# Mutations in a nanobody modeled against DnaJ

The target was the molecular chaperone DnaJ from Verrucomicrobiota, possibly a single domain of it: MRSEIFRERVAKDPHNTLFRYSLGQALFDEKAYADAQEHLELCVNSRDDWMMPRILLGKVLLETGDTAAAKPILEDALQLAVVQHHDDPAAELRSILEDLN

The starting nanobody, numbered sequentially along its chain, was: QVQLQESGGGLVQAGGSLRLSCTTSGRTSGTYALSWFRQAPGEEREFVGAILLKYDVTYYADSVKGRFTISRDNAKNTFYLQMNSLKTEDTAVYYCAASDRQRYVNREDIYAYWGQGTQVTVSS

The predicted pose of the binder on its target:
């Protein structure tokens, strides 16, 4: 599995945020949501301006039924998408957030 | 349910070093993050750094990166803030805190348990 490759890389370099993100993304793609959540949380701790782990973390929380926790994280991600000029993510996030009302 | 006590504060010259300790006691099984915050007179309390206990991963405020290091000694139920290359701007009351969450660890509101604080004074 792709996540096992990145788990090994993270074990060798635990503070490498790009490897940590790759692990979280691979786990998300594999639908290992509880495990993905933990690694994506470490990513959001590392930088306040990093959009992608916030999107994935919000989606994980929706998949596990924690809409109350997901919503503020997805709102942060939308603000980053707008400020950073990521039009396609911004449109997707607006649609997701509209459906949570 | 978790009690926290800081120690090791004091007066130190600029450029010097100081190590703070935070001893934890009580029920610690639900604790995922331990952190240091500081507050100078008239200022808001600010994040200094945190450690996630499961992953042993640390985070630091930009103002202290490269100068401050968090470590822990599980046998003593203690974690530390090693402060090197101290500046007068580092003068503050330093607090340790504990949370049952491991995301947004730089935000004060995730921490339910706080120590009483220890004064660090850096003289020029």
């Amino acid at each position: 599995m792709r996540s096992e490759i990145f788990r090994e890389r993270v074990a060798k370099d635990p503070h490498n945020t790009l490897f940590r993100y790759s692990l979280g993304q691979a786990l998300f793609d594999e639908k290992a949501y509880a495990d993905a959540q933990e690694h994506l949380e470490l990513c959001v701790n590392s930088r306040d301006d990093w959009m992608m782990p916030r999107i994935l973390l919000g989606k994980v929380l929706l998949e596990t039924g924690d809409t109350a926790a997901a919503k503020p994280i997805l709102e942060d991600a939308l603000q980053l998408a707008v400020v950073q000029h990521h039009d396609d993510p911004a449109a997707e996030l607006r649609s997701i957030l509209e459906d949570l009302n | 349910q978790v009690q926290l006590q800081e120690s090791g504060g004091g007066l130190v010259q600029a450029g010097g070093s100081l190590r703070l300790s935070c001893t934890t006691s009580g029920r610690t099984s639900g604790t995922y993050a331990l952190s240091w915050f500081r507050q100078a007179p008239g200022e808001e309390r600010e994040f200094v750094g945190a450690i996630l206990l499961k992953y042993d991963v640390t985070y630091y405020a930009d103002s202290v990166k490269g100068r401050f290091t968090i470590s822990r000694d599980n046998a003593k139920n203690t974690f530390y803030l090693q402060m090197n290359s101290l500046k007068t701007e580092d003068t503050a009351v330093y607090y340790c805190a504990a949370s049952d969450r491991q995301r947004y660890v730089n935000r004060e509101d995730i921490y339910a348990y706080w120590g009483q604080g220890t004064q660090v004074t850096v003289s020029s």

All structures and binding outcomes here were computed predictions, not measurements.

## Y55N/R107Y

The Y55N/R107Y mutant was predicted to associate with the target far less readily than the starting nanobody, which remained the working design. In CDR2, Y55 had hydrogen-bonded to target E38 and rested against H39 and L42. In CDR3, R107 had formed a salt bridge with target D76. The mutant could not be placed reliably, and neither mutation could be blamed alone.

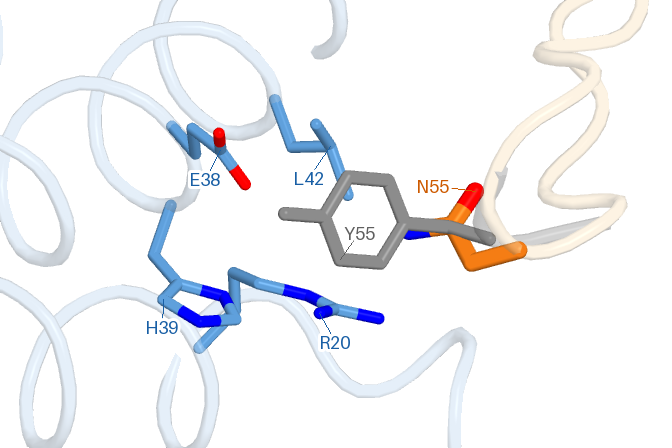
Y55N overlaid on the earlier pose near target R20, E38, H39 and L42, with the old side chain gray, the new one orange and target residues blue. Only one of the repeated predictions is pictured each time, with dashes for its possible hydrogen bonds; a bond that most other predictions lack is treated as absent in the text.

## R103K

Next came R103K in CDR3, which badly hurt predicted binding and was dropped. R103 had lain against target E41 and I73, forming a salt bridge with the glutamate. Lysine kept the positive charge but gave no dependable pose, suggesting that charge alone was insufficient here.

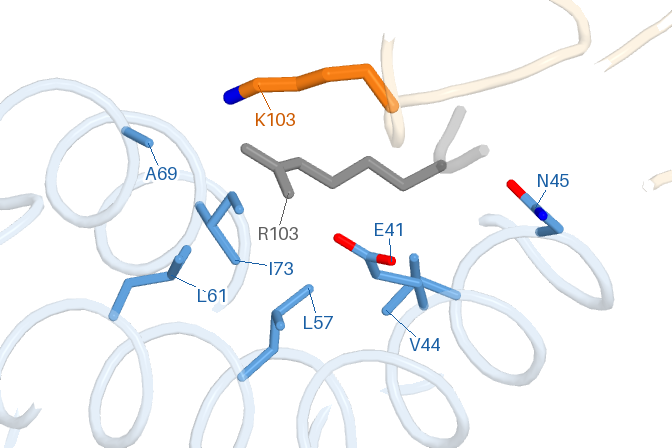
R103K overlaid on the earlier pose near target E41, V44, L57 and I73.

## R103G

When R103G was modeled, it appeared to impair binding severely, so arginine stayed. Again, no trustworthy pose emerged. Glycine has no side chain and makes a backbone more flexible, so it may have both uncovered target E41 and I73 and loosened the loop.

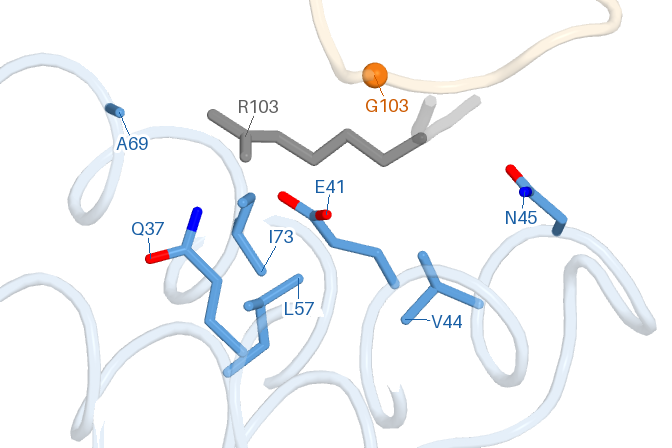
R103G overlaid on the earlier pose near target E41, V44, L57 and I73.

## N106R

In this binder, N106R reduced predicted binding and was not kept. N106 in CDR3 had only grazed target D48, whereas arginine hydrogen-bonded to the backbone of target N45 and S46. Over in CDR2, however, K54 lost its salt bridge to target E38, and Y55 lost its hold on target E38 and H39. Those losses may have outweighed the local gain.

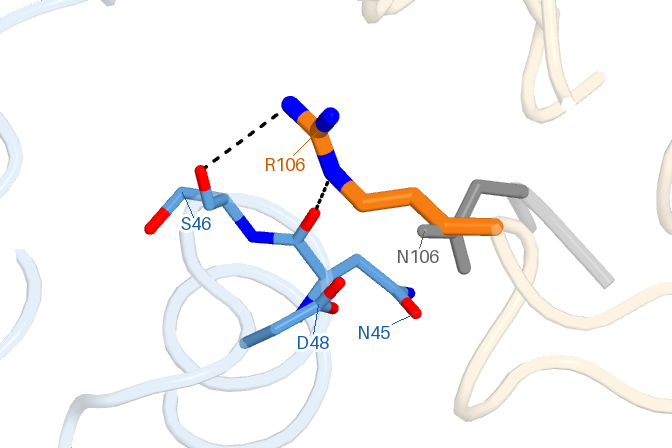
N106R beside target N45, S46 and D48.

## V57Y/R103L

Consider V57Y/R103L, which improved predicted binding and became the working design. V57 in CDR2 had only skimmed target P14, H15, R20 and L42; tyrosine settled against H15 and L42 and hydrogen-bonded to the histidine. L103 gave up arginine's salt bridge but still touched target E41 and I73, while adding the hydrophobic V44 and L57.

Elsewhere, binder L52 eased away from target L42, and binder K54 and Y55 lost their polar bonds to target E38. Better nonpolar packing plausibly paid for this, though the credit could not be divided between the mutations.

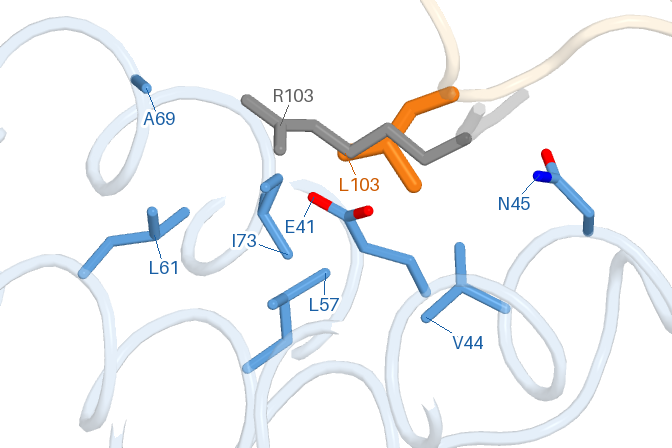
R103L among target E41, V44, L57 and I73.

## Y55F

The Y55F mutant was predicted to associate about as readily as the working design, so tyrosine stayed. In this background, Y55 had rested on target E38 and hydrogen-bonded to E41. Phenylalanine, lacking the hydroxyl, lay against target E38 and L42. Binder K54 regained its salt bridge while Y57 lost its hydrogen bond to target H15, so the changes may have canceled out.

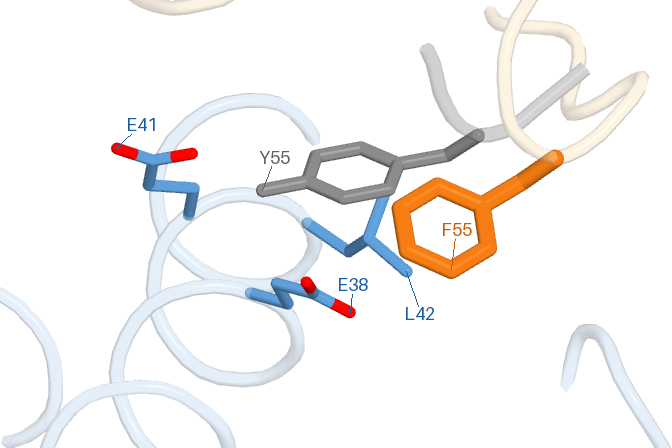
Y55F beside target E38, E41 and L42.

## L52V

Next came L52V in CDR2, which helped predicted binding and was carried forward. Leucine had been making only glancing contact with target L42 and N45, whereas the shorter valine sat against L42. Binder K54 recovered its salt bridge to target E38, and Y55 again hydrogen-bonded to target E38 and contacted H39.

Binder Y57 and N106 lost their hydrogen bonds to target H15 and D48, respectively. The smaller side chain may nonetheless have let CDR2 seat better as a whole.

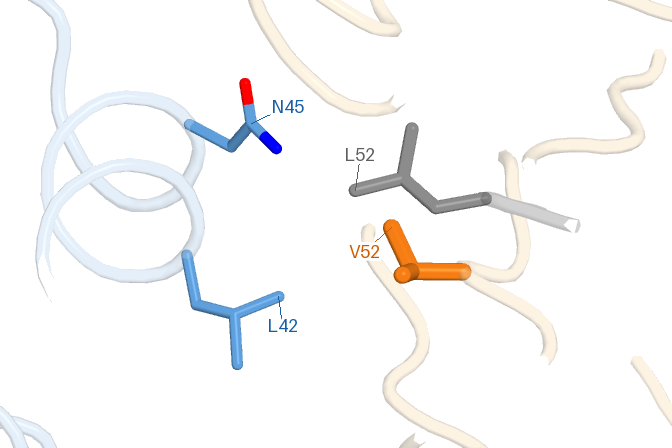
L52V beside target L42 and N45.

## T58Q

In this binder, T58Q reduced computed binding and was set aside. Both residues at this CDR2 position merely brushed target H15. Binder Q102 lost a hydrogen bond to the backbone of target E38, but the local contacts offered no clear explanation.

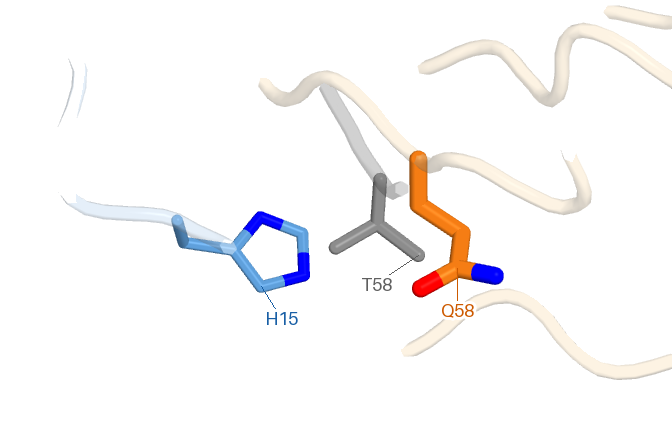
T58Q beside target H15.

## L103Y

Consider L103Y, which greatly worsened predicted binding, leaving leucine in place. Leucine had contacted target E41, V44 and L57, and tyrosine traded V44 for I73. Although binder K54 gained packing against target E38, binder Y59 left target L42 and binder Q102 lost its bond to the target E38 backbone. The bulky ring perhaps fitted poorly enough to shift the wider interface.

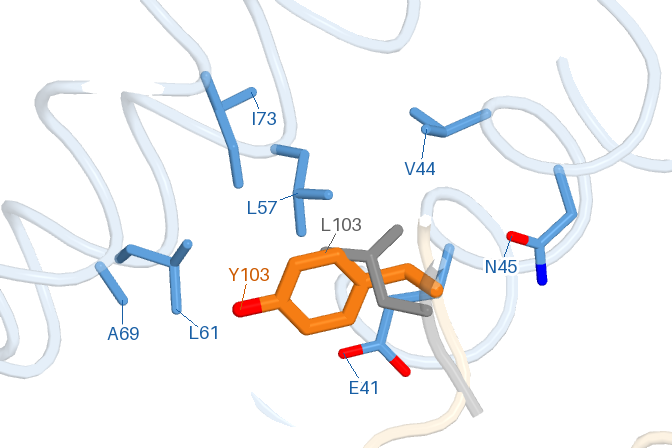
L103Y among target E41, V44, L57 and I73.

## Y55F in the V52 background

With V52 present, the Y55F mutant was predicted to associate more readily than the working design, and replaced it. F55 gave up the hydrogen bond to target E38 but preserved the ring's contacts with E38, H39 and L42. Binder K54 also gained packing against that glutamate.

The same mutation had made little difference alongside L52. Its value therefore seemed to depend on how position 52 seated the loop.

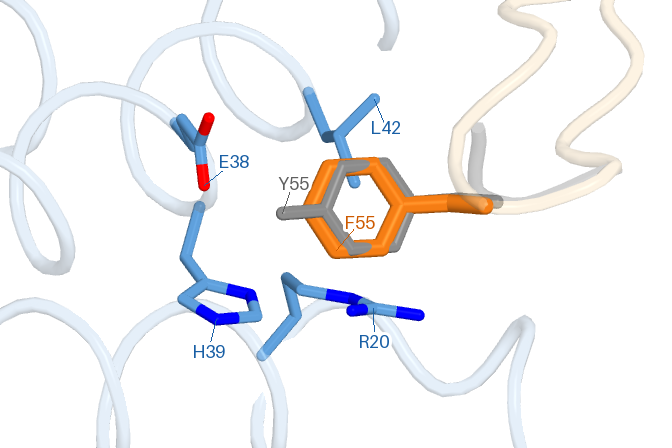
Y55F among target R20, E38, H39 and L42.

## Y57D/Y59M

The Y57D/Y59M mutant was expected to associate far less readily than the working design and was discarded. Y57 had covered target H15, R20 and L42, whereas aspartate offered only a hydrogen bond to H15. Y59, also in CDR2, had bonded to the backbone of target L42 and lain across L42, N45 and S46; methionine retained only the N45 contact.

In CDR3, L103 gained contact with target I73 and N106 bonded to target D48, while Q102 lost its bond to target E41. Lost CDR2 packing probably dominated, though each mutation's share was unresolved.

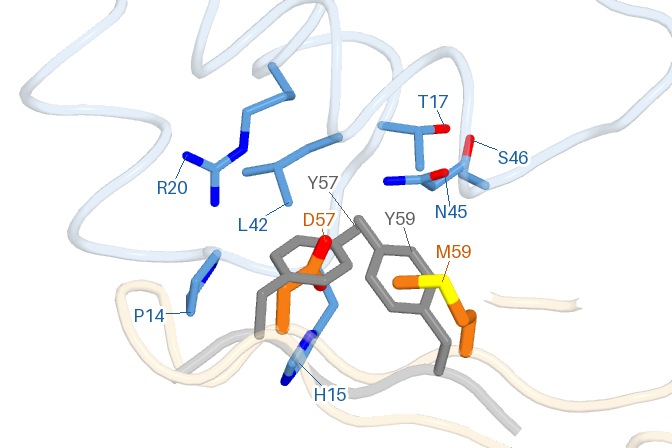
Y57D/Y59M near target H15, R20, L42, N45 and S46.

## D109E

When D109E was modeled, it appeared to leave binding essentially unaffected and was not adopted. Neither acidic residue at this CDR3 position touched the target consistently, which fitted the neutral result. Binder Q102 lost its hydrogen bond to target E41 at little apparent cost.

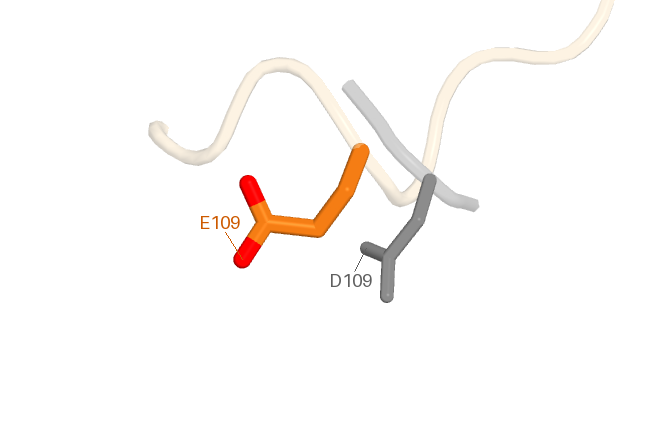
D109E, with no target residue close enough to be drawn.

## Y104T

Next came Y104T in CDR3, which hurt predicted binding severely and was dropped. Y104 had leaned on target V44, hydrogen-bonded to target D76 and used its backbone to bond to target N45. The mutant had no reliable pose. Threonine also carries a hydroxyl, but was probably too short to replace the ring's packing and reach.

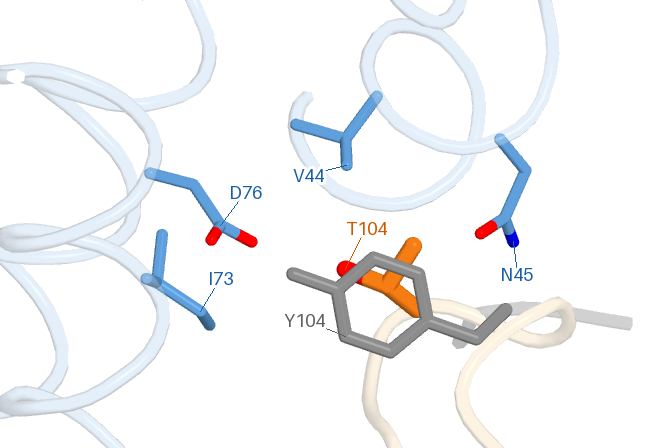
Y104T near target V44, N45, I73 and D76.

## D56G

In this binder, D56G reduced predicted binding, so aspartate stayed. D56 in CDR2 had only grazed target H15, and glycine made no lasting contact. So small a change did not explain the result, although added loop flexibility was one possibility.

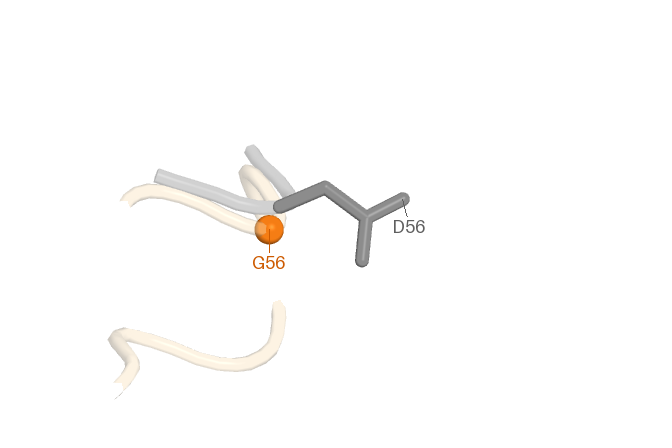
D56G, with no target residue close enough to be drawn.

## Y57I

Consider Y57I, which improved computed binding and entered the working design. Isoleucine kept tyrosine's contacts with target H15, R20 and L42 and added P14, while neighboring binder T58 gained a hydrogen bond to target H15.

In CDR3, L103 exchanged target L57 for I73, Q102 lost its bond to target E41, and Y104 lost its backbone bond to target N45. The compact, branched side chain apparently fitted its patch well enough to offset these losses.

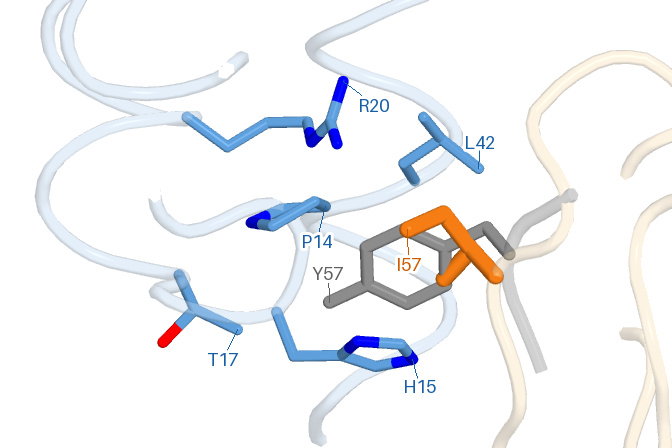
Y57I among target P14, H15, R20 and L42.

## I57E

The I57E mutant was predicted to associate far less readily than the working design, so isoleucine stayed. Glutamate formed a hydrogen bond with target H15 and a salt bridge with R20, but isoleucine's packing disappeared. Binder T58 also lost its bonds to target H15, and Y59 no longer rested on target L42. Charge pairing seemed a poor substitute for nonpolar coverage, perhaps because stripping water from a carboxylate is costly.

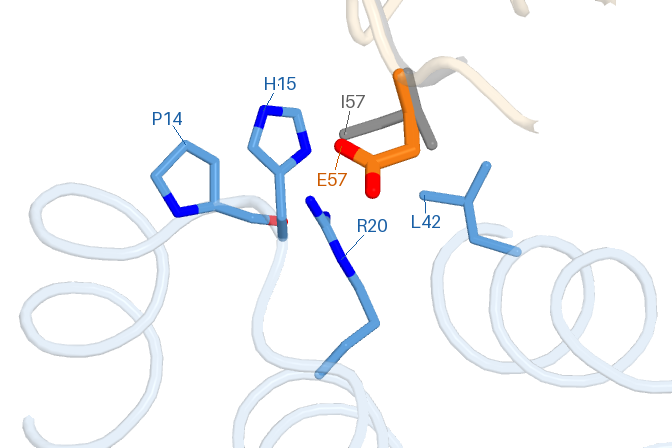
I57E among target P14, H15, R20 and L42.

## Y32P/F55Q

Next came Y32P/F55Q, which hurt predicted binding and was not kept. Y32 in CDR1 had lightly touched target E41, L42 and N45, whereas proline made no consistent contact. Q55 held on to target L42 but lost the ring's contacts with E38 and H39.

Binder Q102 gained bonds to target E41 and the E38 backbone, and L103 regained target L57, without making up the difference. Either the missing ring at 55 or proline's backbone constraint could have been responsible.

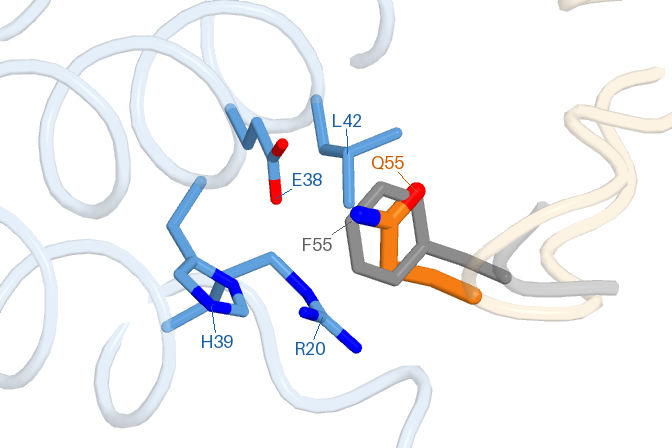
F55Q among target R20, E38, H39 and L42.

## L52V/Y55F/V57I/R103L

The best design overall carried L52V/Y55F/V57I/R103L and was predicted to bind far better than the start, with a confidently modeled interface. Its sequence was: QVQLQESGGGLVQAGGSLRLSCTTSGRTSGTYALSWFRQAPGEEREFVGAIVLKFDITYYADSVKGRFTISRDNAKNTFYLQMNSLKTEDTAVYYCAASDRQLYVNREDIYAYWGQGTQVTVSS

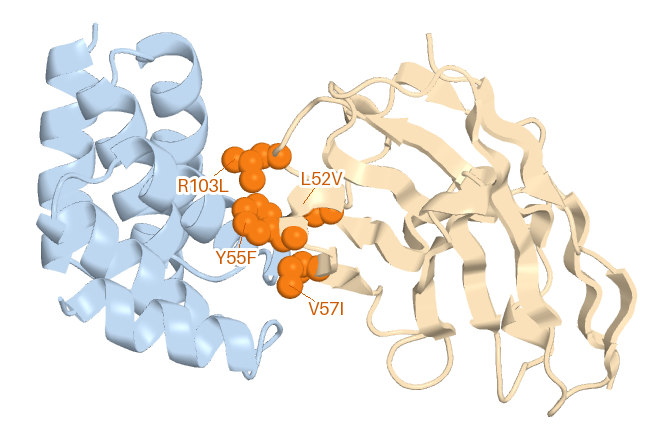
The whole final complex, with the target pale blue, the binder pale orange and the L52V/Y55F/V57I/R103L side chains as orange spheres.

The predictions favored well-fitted nonpolar side chains in CDR2, gathered around target L42. These were a small valine at 52, an isoleucine at 57 reaching target P14, H15 and R20, and, once V52 was present, a phenylalanine at 55 against target E38 and H39. Binder Y59 extended this surface to target N45 and S46, while binder K54 and T58 made polar links to target E38 and H15, respectively.

In CDR3, the favored designs placed leucine at 103 against target E41, V44 and I73, although its advantage over arginine was never isolated. They kept tyrosine at 104 to span target V44 and D76. The backbones of binder Q102 and V105 bonded to target N45, and binder N106 bonded to target D48.

The predictions argued against an acidic residue at binder position 57, against lysine, glycine or tyrosine at 103, and against Y104T, D56G, T58Q and N106R. Removing the rings at 55 or 59 also fared poorly, though only in paired mutations. Overall, they favored close packing over new polar bonds that came at the expense of contacts elsewhere.